Client: The target is phosphoglycolate phosphatase from Magnetococcaceae: MTSEYALVIFDCDGTLVDSQGGIARVLNLALEEAGLPTVSHAQAGAIVGLSLDQAALALLPEASAEQRQQVVDAYRRIYRTMADDKLLQHPLFPGVRETLEQLKSAGVTLAVATGKSMAGMQRTIAEHHLEGLFTLVKTADCAPSKPHPGMVQQILDATLIPAALTLMVGDTTFDMDMGRAAGVDTCAFPSGCHPQELLERCRPTHWIAEIPQVLSLKPVRG

The starting minibinder is: MFTESTRKLVERRVELLEKRPNAAAVQLAVIILLYLKDELGIDPSSEEFRRRASEIFDEIIDRLGLSEEEKEELRKLFEEVRKRVIKKYGN

The two are predicted to dock like this:
């Protein structure tokens, strides 16, 4: 008899939705407005998990505090304007909807553990027509932030599903460390937000190059 | 015997047991255990709860073409879920 996961928990940004490009675009517009050099897609990805203030500090260590604040303020304004005008593209990664649908159809419980607010995650669900796929969504609004295991622990408690049959899928060391601290298997999807060598240090249970590969993953700890 | 709504949930999970036995078995265990707690009002910490839950689960899995080793693996998963139900709802 083949062992398989009964619960799969996904991060959202950088795992379900390819938001790095949209973030990079807004960041670069903010940098240009401030008269500062733009950053590569990879540089933008490296800071996606940080607060905006920390991202500015990481990207602009030689800039004055005033210049960093100017970039932060411009980013917030440009992001809101472009989001309101529907000019930001945060597409699903290839195969995400089909994978979620196939997992759900196979009786796998689906959940989200995200740094987004609940409102942000609800917007993403609506934009991509993901209604009804997730049994449970945990956000920064309702649990301690990654890499603390709290979001995963709350999902395990609510679903009653054993940790040994649970997989955390994400793209950052924050996701890997959160899952490991909760005692679940981890799956690294190196979508570009965190360098592969940093993810390797977290010793993930599985690696995937594309989200549909989740369909074939098996528990190791069971 | 289950209520009609619980029977439909059970039947759906039984249909999946041949293809994805671990995921379906865990979800089936949750359905059975919550039925005993919520619909029949049986104390999750009681011996009656354990006995009746095991009997229902065994009846379902014994009808499958699984080896005794495979059935024992599913019983271990059932026990893990039962312990979680007791921890969450028992006294």
């Amino acid at each position: 008899m083949t062992s398989e996961y009964a619960l799969v928990i996904f991060d959202c940004d950088g795992t379900l939705v390819d938001s790095q490009g949209g973030i990079a675009r807004v960041l670069n517009l903010a940098l240009e407005e401030a008269g500062l050099p733009t950053v590569s897609h990879a540089q933008a990805g490296a800071i996606v998990g940080l607060s905006l203030d920390q991202a500015a500090l990481a990207l602009l260590p030689e800039a004055s505090a005033e210049q960093r604040q100017q970039v932060v303020d411009a980013y917030r304004r440009i992001y809101r304007t472009m989001a309101d005008d529907k000019l930001l593209q945060h597409p699903l990664f290839p195969g995400v909807r089909e994978t979620l649908e196939q997992l759900k159809s196979a009786g796998v419980t689906l959940a989200v553990a995200t740094g987004k607010s609940m409102a942000g995650m609800q917007r993403t669900i609506a934009e991509h027509h993901l209604e009804g796929l997730f049994t449970l969504v945990k956000t920064a609004d309702c649990a301690p932030s990654k890499p603390h295991p709290g979001m995963v622990q709350q999902i395990l408690d609510a679903t009653l599903i054993p940790a040994a049959l649970t997989l955390m899928v994400g793209d950052t060391t924050f996701d890997m460390d959160m899952g490991r601290a909760a005692g679940v298997d981890t799956c690294a999807f190196p979508s570009g937000c965190h360098p592969q060598e940093l993810l390797e240090r977290c010793r993930p249970t599985h690696w995937i190059a594309e989200i549909p590969q989740v369909l074939s993953l098996k528990p190791v700890r069971g | 015997m289950f209520t009609e709504s619980t029977r439909k949930l059970v039947e759906r999970r039984v249909e999946l047991l041949e293809k994805r036995p671990n995921a379906a078995a865990v979800q089936l265990a949750v359905i059975i255990l919550l039925y005993l707690k919520d619909e029949l009002g049986i104390d999750p910490s009681s011996e009656e709860f354990r006995r009746r839950a095991s009997e229902i689960f065994d009846e379902i899995i014994d009808r499958l073409g699984l080896s005794e080793e495979e059935k024992e693996e599913l019983r271990k998963l059932f026990e893990e879920v039962r312990k979680r139900v007791i921890k969450k709802y028992g006294n």

Where do they meet?

Consultant: Binder helix 2 and the loop before it face the target's N-terminal stretch and the region around its Ala106. Helices 2 and 4 also cover target Leu160, Ile161 and Pro162, a hydrophobic patch near its Asp157. Every structure, gain, loss and tie here is a computational estimate, not a measurement. Each mutant builds on the template, the best design so far.

Client: Binder Leu16 rests on target Ala106, and binder Arg84 on the hydrophobic patch. Do Leu16Val and Arg84Lys strengthen predicted binding?

Consultant: No, it stays about the same, so the template stands. Val16 only grazes target Ser105 and Ala106, while Lys84 keeps target Leu160 and Ile161. The packing given up seems dispensable.

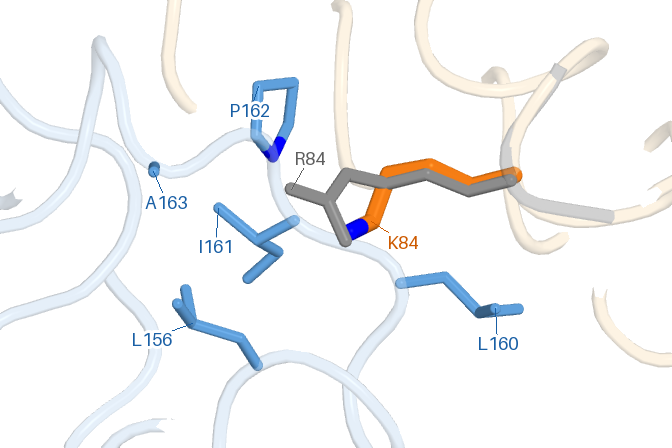
Arg84Lys near target Leu160, Ile161 and Pro162, with the old side chain gray, the new one orange and target residues blue. Only one of the repeated predictions is pictured each time, with dashes for its possible hydrogen bonds; the text counts only contacts that most of the models share.

Client: Binder Ala23 touches target Ala6 and makes a backbone hydrogen bond to target Glu4. Is Ala23Met a predicted gain in affinity?

Consultant: Yes, modelled affinity improves, and this becomes the template. Met23 lies against target Ala6, Gly107 and Val108. Its flexible, nonpolar reach probably outweighs the hydrogen bonds lost to target Glu4 and Thr109.

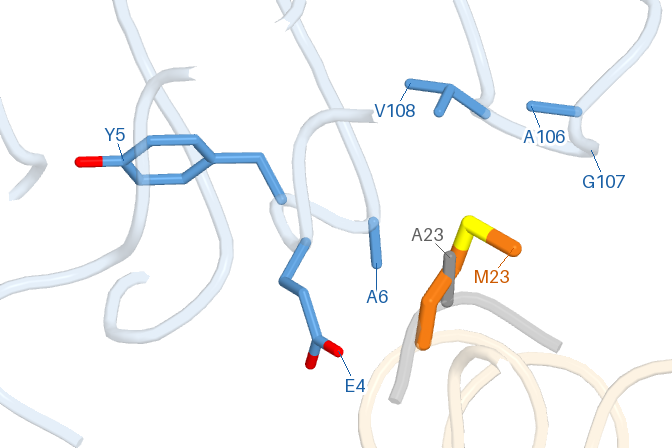
Ala23Met beside target Ala6, Gly107 and Val108.

Client: Binder Arg84 now touches target Leu160 and hydrogen-bonds to the target's Leu156 backbone. What would you expect from Arg84Asn?

Consultant: Expect roughly unchanged binding; the template stays. Asn84 bonds to the backbone of target Leu160 instead, apparently an even trade.

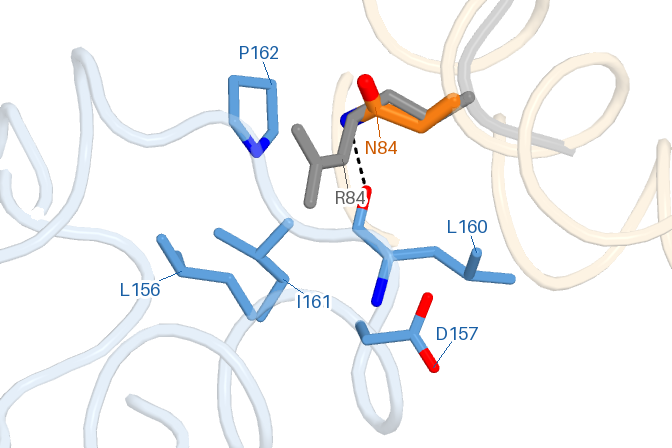
Arg84Asn near target Leu156 and Leu160.

Client: Binder Leu34, like Arg84, touches target Leu160. What is your best estimate for Leu34Val with Arg84Met?

Consultant: The pair weakens binding, by this estimate, and is dropped. Val34 loses steady contact. Met84 covers the hydrophobic patch but gives up the hydrogen bond, and binder Lys88 loses its salt bridge to target Asp157. Either change could be responsible.

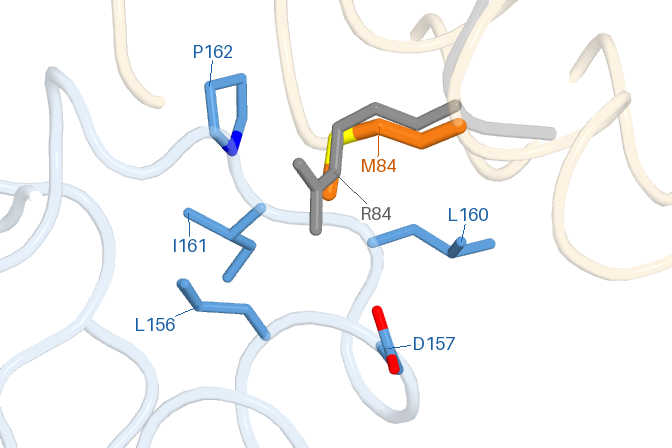
Arg84Met near target Leu156, Leu160, Ile161 and Pro162.

Client: Binder Pro21, at the start of helix 2, just brushes target Glu4. What consequence does Pro21Asn have?

Consultant: Predicted binding becomes far weaker, with no reliable docked arrangement, so we keep the template. Such a light contact cannot explain that. Proline's rigid ring may set up the helix for docking.

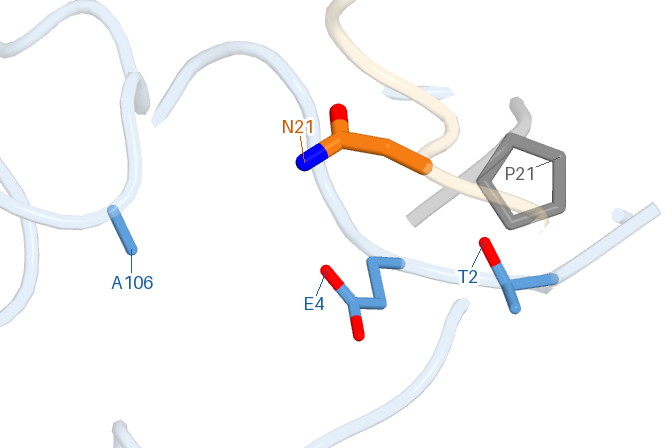
Pro21Asn near target Thr2, Glu4 and Ala106.

Client: Binder Tyr89, in helix 4, has no steady target contact, while Arg84 bonds to the target's Leu156 backbone. Is the binder predicted to be worse after Arg84Met and Tyr89Arg?

Consultant: Yes, far worse in the model, and both are discarded. Met84 again trades the hydrogen bond for packing, and Arg89 makes no lasting contact. Both methionine mutants fare poorly, but neither isolates it.

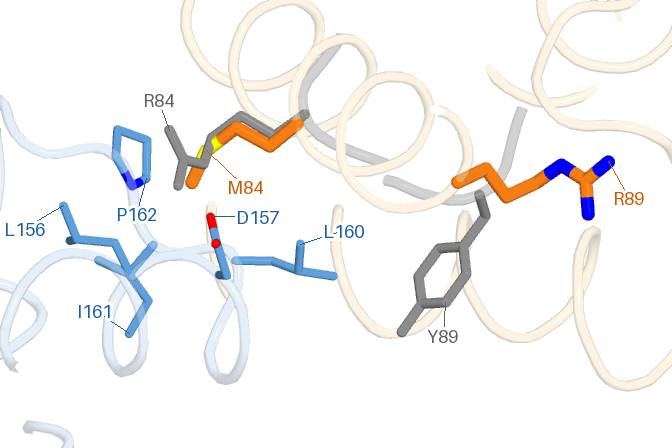
Arg84Met and Tyr89Arg, with target Leu156, Asp157 and Leu160.

Client: Binder Val30, in helix 2, sits against target Leu160, as does Arg84. Does Val30Ile with Arg84Asn strengthen predicted binding?

Consultant: Yes, it does, and both enter the template. Ile30 stays on target Leu160, while Asn84 touches that residue and bonds to its backbone. Since Arg84Asn alone is neutral, isoleucine's extra carbon probably improves the fit, perhaps with Asn84's help. The gain comes despite binder Lys88 losing its salt bridge.

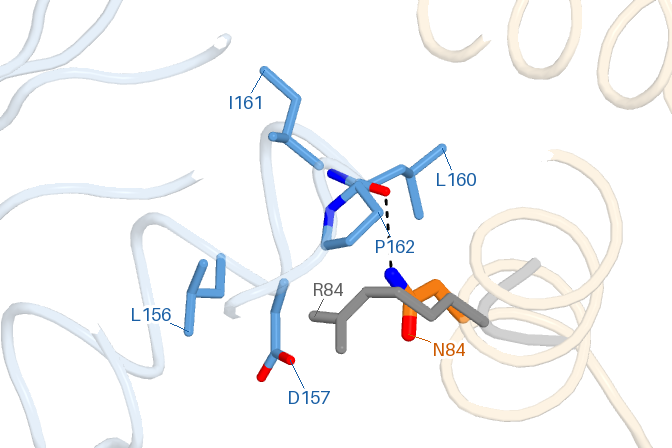
Arg84Asn beside target Asp157, Leu160 and Ile161.

Client: Binder Arg20, in the loop, skims target Ala106, and Met23 touches target Ala6 and Ala106 through Val108. Is Arg20Tyr with Met23Ala a predicted gain in affinity?

Consultant: Yes, computed affinity improves, making this the template. Tyr20 settles on target Ala106. Ala23 touches target Ala6 and Val108 and regains its backbone bond to Glu4, which binder Asn22 also bonds to. Methionine beats alanine earlier, so the ring may now supply nonpolar cover while alanine lets the backbones meet, though the changes are not separated.

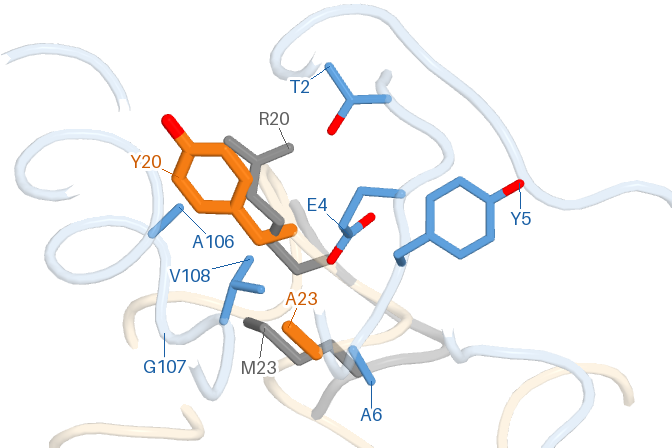
Met23Ala and Arg20Tyr near target Glu4, Ala6, Ala106 and Val108.

Client: Binder Ala24 has no regular target partner, and Ile30 touches target Leu160. What would you expect from Ala24Val with Ile30Val?

Consultant: Expect weaker binding, likely, so neither is kept. Val24 barely reaches target Ala106 and Gly107, and Val30 still touches target Leu160. This fits a preference for isoleucine at 30, although Val24 may contribute.

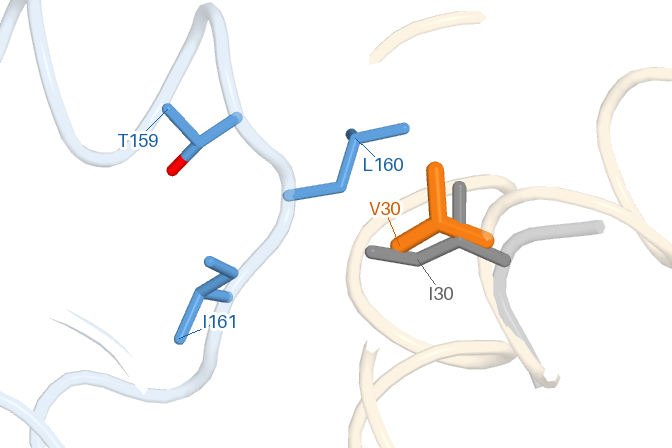
Ile30Val beside target Thr159, Leu160 and Ile161.

Client: Binder Lys19, in helix 1, grazes target Thr2. Binder Asn22 hydrogen-bonds with target Glu4 and touches target Leu165. Your estimate for Lys19Arg with Asn22Tyr?

Consultant: They weaken binding, by this estimate, and the template stands. Arg19 makes no steady contact, and Tyr22 merely leans on target Glu4. Losing Asn22's hydrogen bonds and its Leu165 contact is the likelier cause.

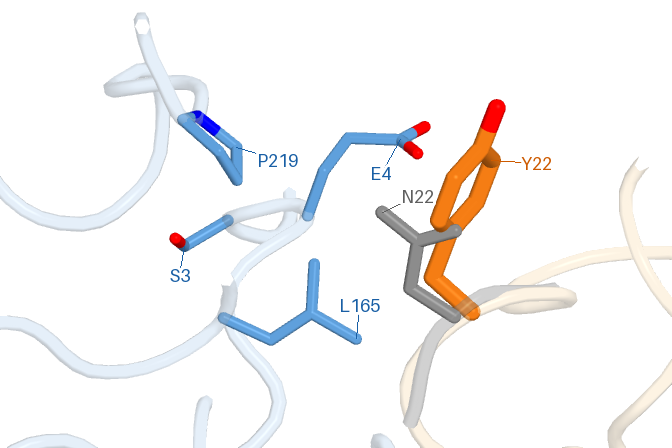
Asn22Tyr near target Glu4 and Leu165.

Client: Binder Val85 and Lys88 both touch target Leu160, and Lys88 bonds to the target's Asp157 backbone. What consequence do Val85Lys and Lys88Tyr have?

Consultant: Predicted binding becomes far weaker, and the pair is rejected. No dependable pose emerges. Putting a charge against leucine and removing the amine near Asp157 could each be costly.

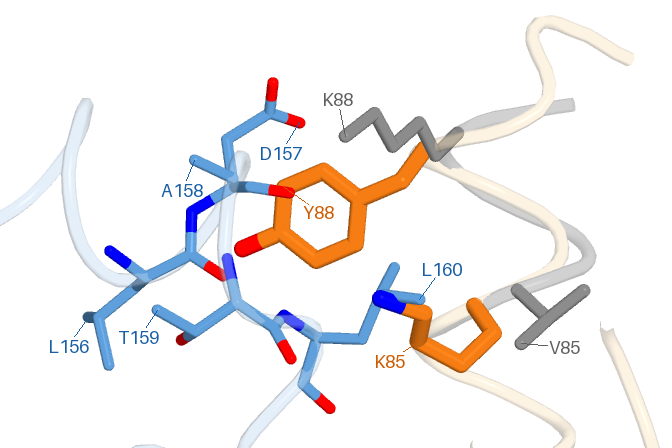
Lys88Tyr and Val85Lys laid onto the earlier design's pose, near target Asp157 and Leu160.

Client: Binder Ala23 bonds to target Glu4 and touches target Ala6 and Val108; binder Glu80 rests on target Pro162. Is the binder predicted to be worse after Ala23Lys and Glu80Asp?

Consultant: Yes, much worse in the model, so the template stays. Lys23 touches target Tyr5, Ala6 and Val108 and bonds to the Ser3 backbone, but the Glu4 bond goes. Asp80 keeps target Pro162. A charge in the nonpolar niche at 23 is my main suspect.

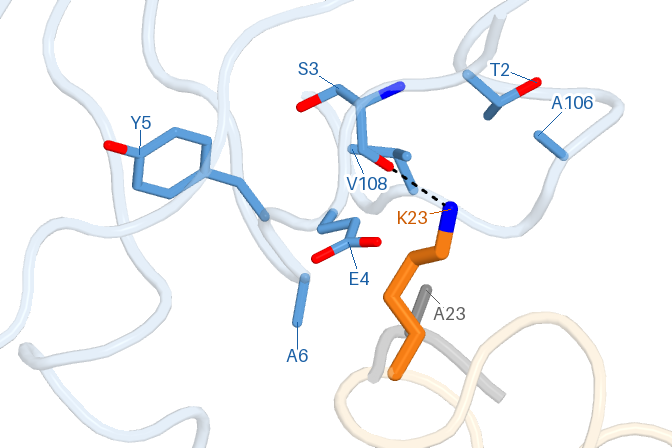
Ala23Lys among target Ser3, Tyr5, Ala6 and Val108.

Client: Binder Pro21 lightly touches target Thr2 and Glu4, and binder Asn84 bonds to the target's Leu160 backbone. Do Pro21Asp and Asn84Ala strengthen predicted binding?

Consultant: No, it gets far weaker, with no credible pose, and neither is kept. Given Pro21Asn, losing the proline may be enough, though alanine also lacks Asn84's hydrogen-bonding amide.

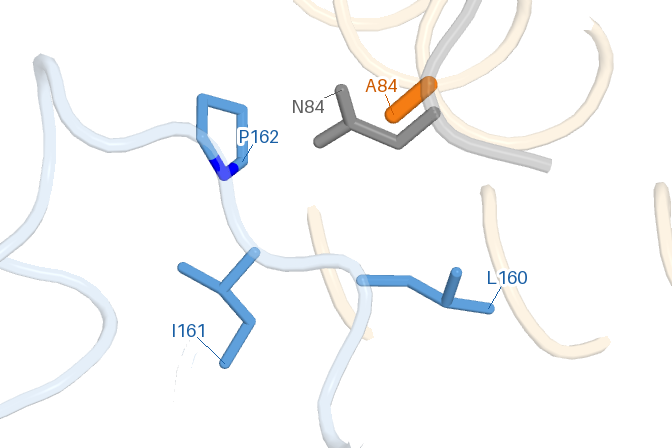
Asn84Ala near target Leu160, Ile161 and Pro162.

Client: Binder Thr3 has no steady target contact, and Leu16 skims target Ser105 through Gly107. Is Thr3Ser with Leu16Met a predicted gain in affinity?

Consultant: No, computed affinity is about unchanged, as is the template. Binder Ser3 stays uninvolved, and Met16 rests on target Ala106, probably too peripheral a contact to matter.

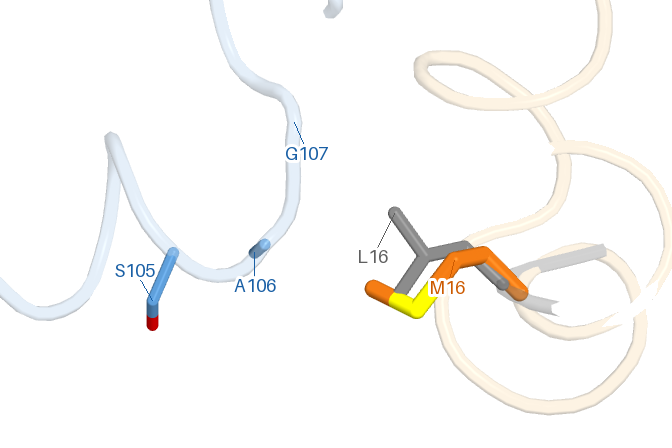
Leu16Met beside target Ser105, Ala106 and Gly107.

Client: Binder Ala23 sits by target Glu4, Ala6 and Val108, and Asn84 by target Leu160. What would you expect from Ala23Phe with Asn84Val?

Consultant: Expect far weaker binding, so both are dropped. The model finds no trustworthy complex. A rigid ring may not fit where flexible methionine can, and valine cannot make Asn84's side-chain hydrogen bond.

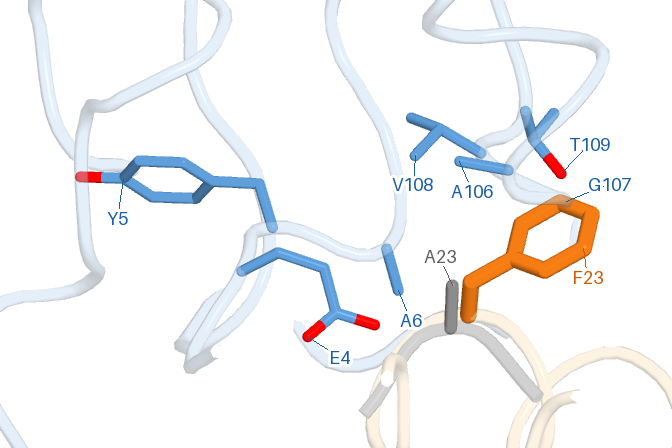
Ala23Phe laid onto the earlier design's pose, near target Ala6, Gly107 and Val108.

Client: Binder Leu16 grazes the target around Ala106, and Glu80 lies on target Pro162. Your estimate for Leu16Met with Glu80Met?

Consultant: They preserve binding, by this estimate, and the template stands. Met16 meets target Ala106 and Met80 keeps target Pro162, suggesting that contact needs no negative charge.

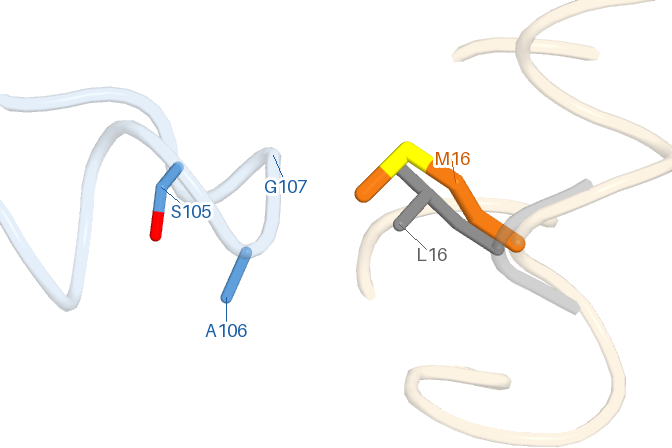
Leu16Met near target Ser105 and Ala106.

Client: Take that lightly engaged Leu16 again, and binder Lys88, bonded to the target's Asp157 backbone. What consequence do Leu16Ala and Lys88Leu have?

Consultant: Predicted binding becomes weaker, so neither is adopted. Ala16 loses contact. Leu88 still touches target Asp157 and Leu160 but cannot make the hydrogen bond. Since position 16 tolerates valine and methionine, I lean toward that lost bond as the cause.

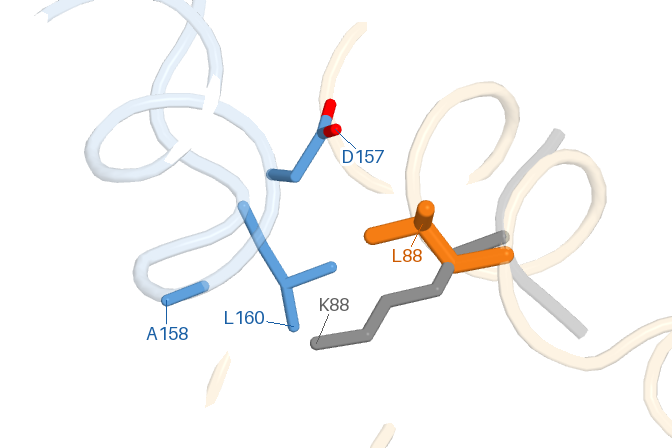
Lys88Leu beside target Asp157 and Leu160.

Client: With binder Leu16 skimming target Ser105 through Gly107 and Glu80 on target Pro162, is the binder predicted to be worse after Leu16Phe and Glu80Arg?

Consultant: Yes, far worse in the model, and the template stays. Phe16 only brushes target Ser105, and Arg80 still touches target Pro162. These contacts do not explain so large a drop.

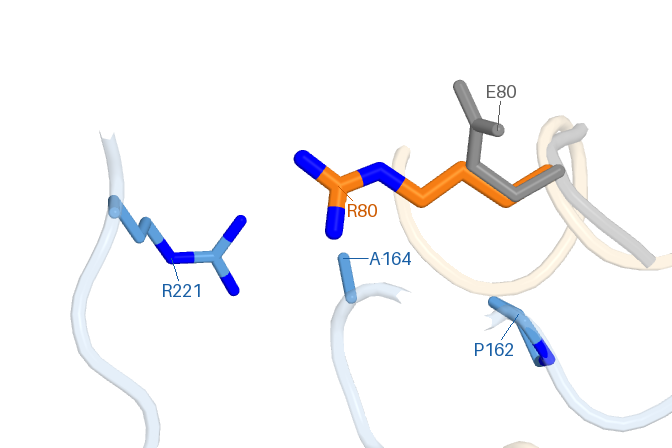
Glu80Arg near target Pro162, Ala164 and Arg221.

Client: Which design is best overall?

Consultant: The one carrying Arg20Tyr, Val30Ile and Arg84Asn, with alanine back at 23. It is predicted to bind far better than the start, with a confidently modelled interface: MFTESTRKLVERRVELLEKYPNAAAVQLAIIILLYLKDELGIDPSSEEFRRRASEIFDEIIDRLGLSEEEKEELRKLFEEVRKNVIKKYGN

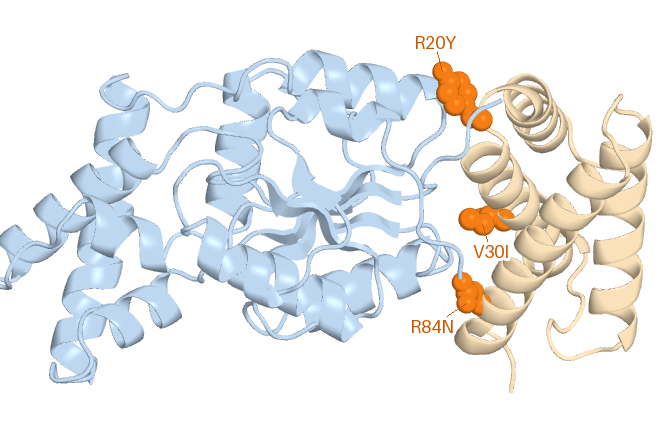
The final complex, target pale blue and binder pale orange, with side chains that differ from the start as orange spheres.

Client: So what does this target want from a binder?

Consultant: The predictions favor nonpolar cover for its hydrophobic patch: binder Ile30, Leu34 and Val85 on target Leu160, and binder Val26 and Val81 on target Pro162. Around that, they favor hydrogen bonds to the target backbone, from binder Asn84 to Leu160 and binder Lys88 to Asp157.

Near the target's N-terminus, they favor binder Tyr20 on target Ala106, proline at 21, and Asn22 and Ala23 bonding with target Glu4. Methionine also suits 23 when arginine is at 20.

The clearest thing to avoid is replacing Pro21. On evidence from paired changes, the predictions also disfavor charge or a ring at 23, tyrosine at 22, smaller side chains at 30 or 34, charge at 85, and losing the polar groups at 84 and 88. Positions 16 and 80 accept methionine, but offer no predicted gain.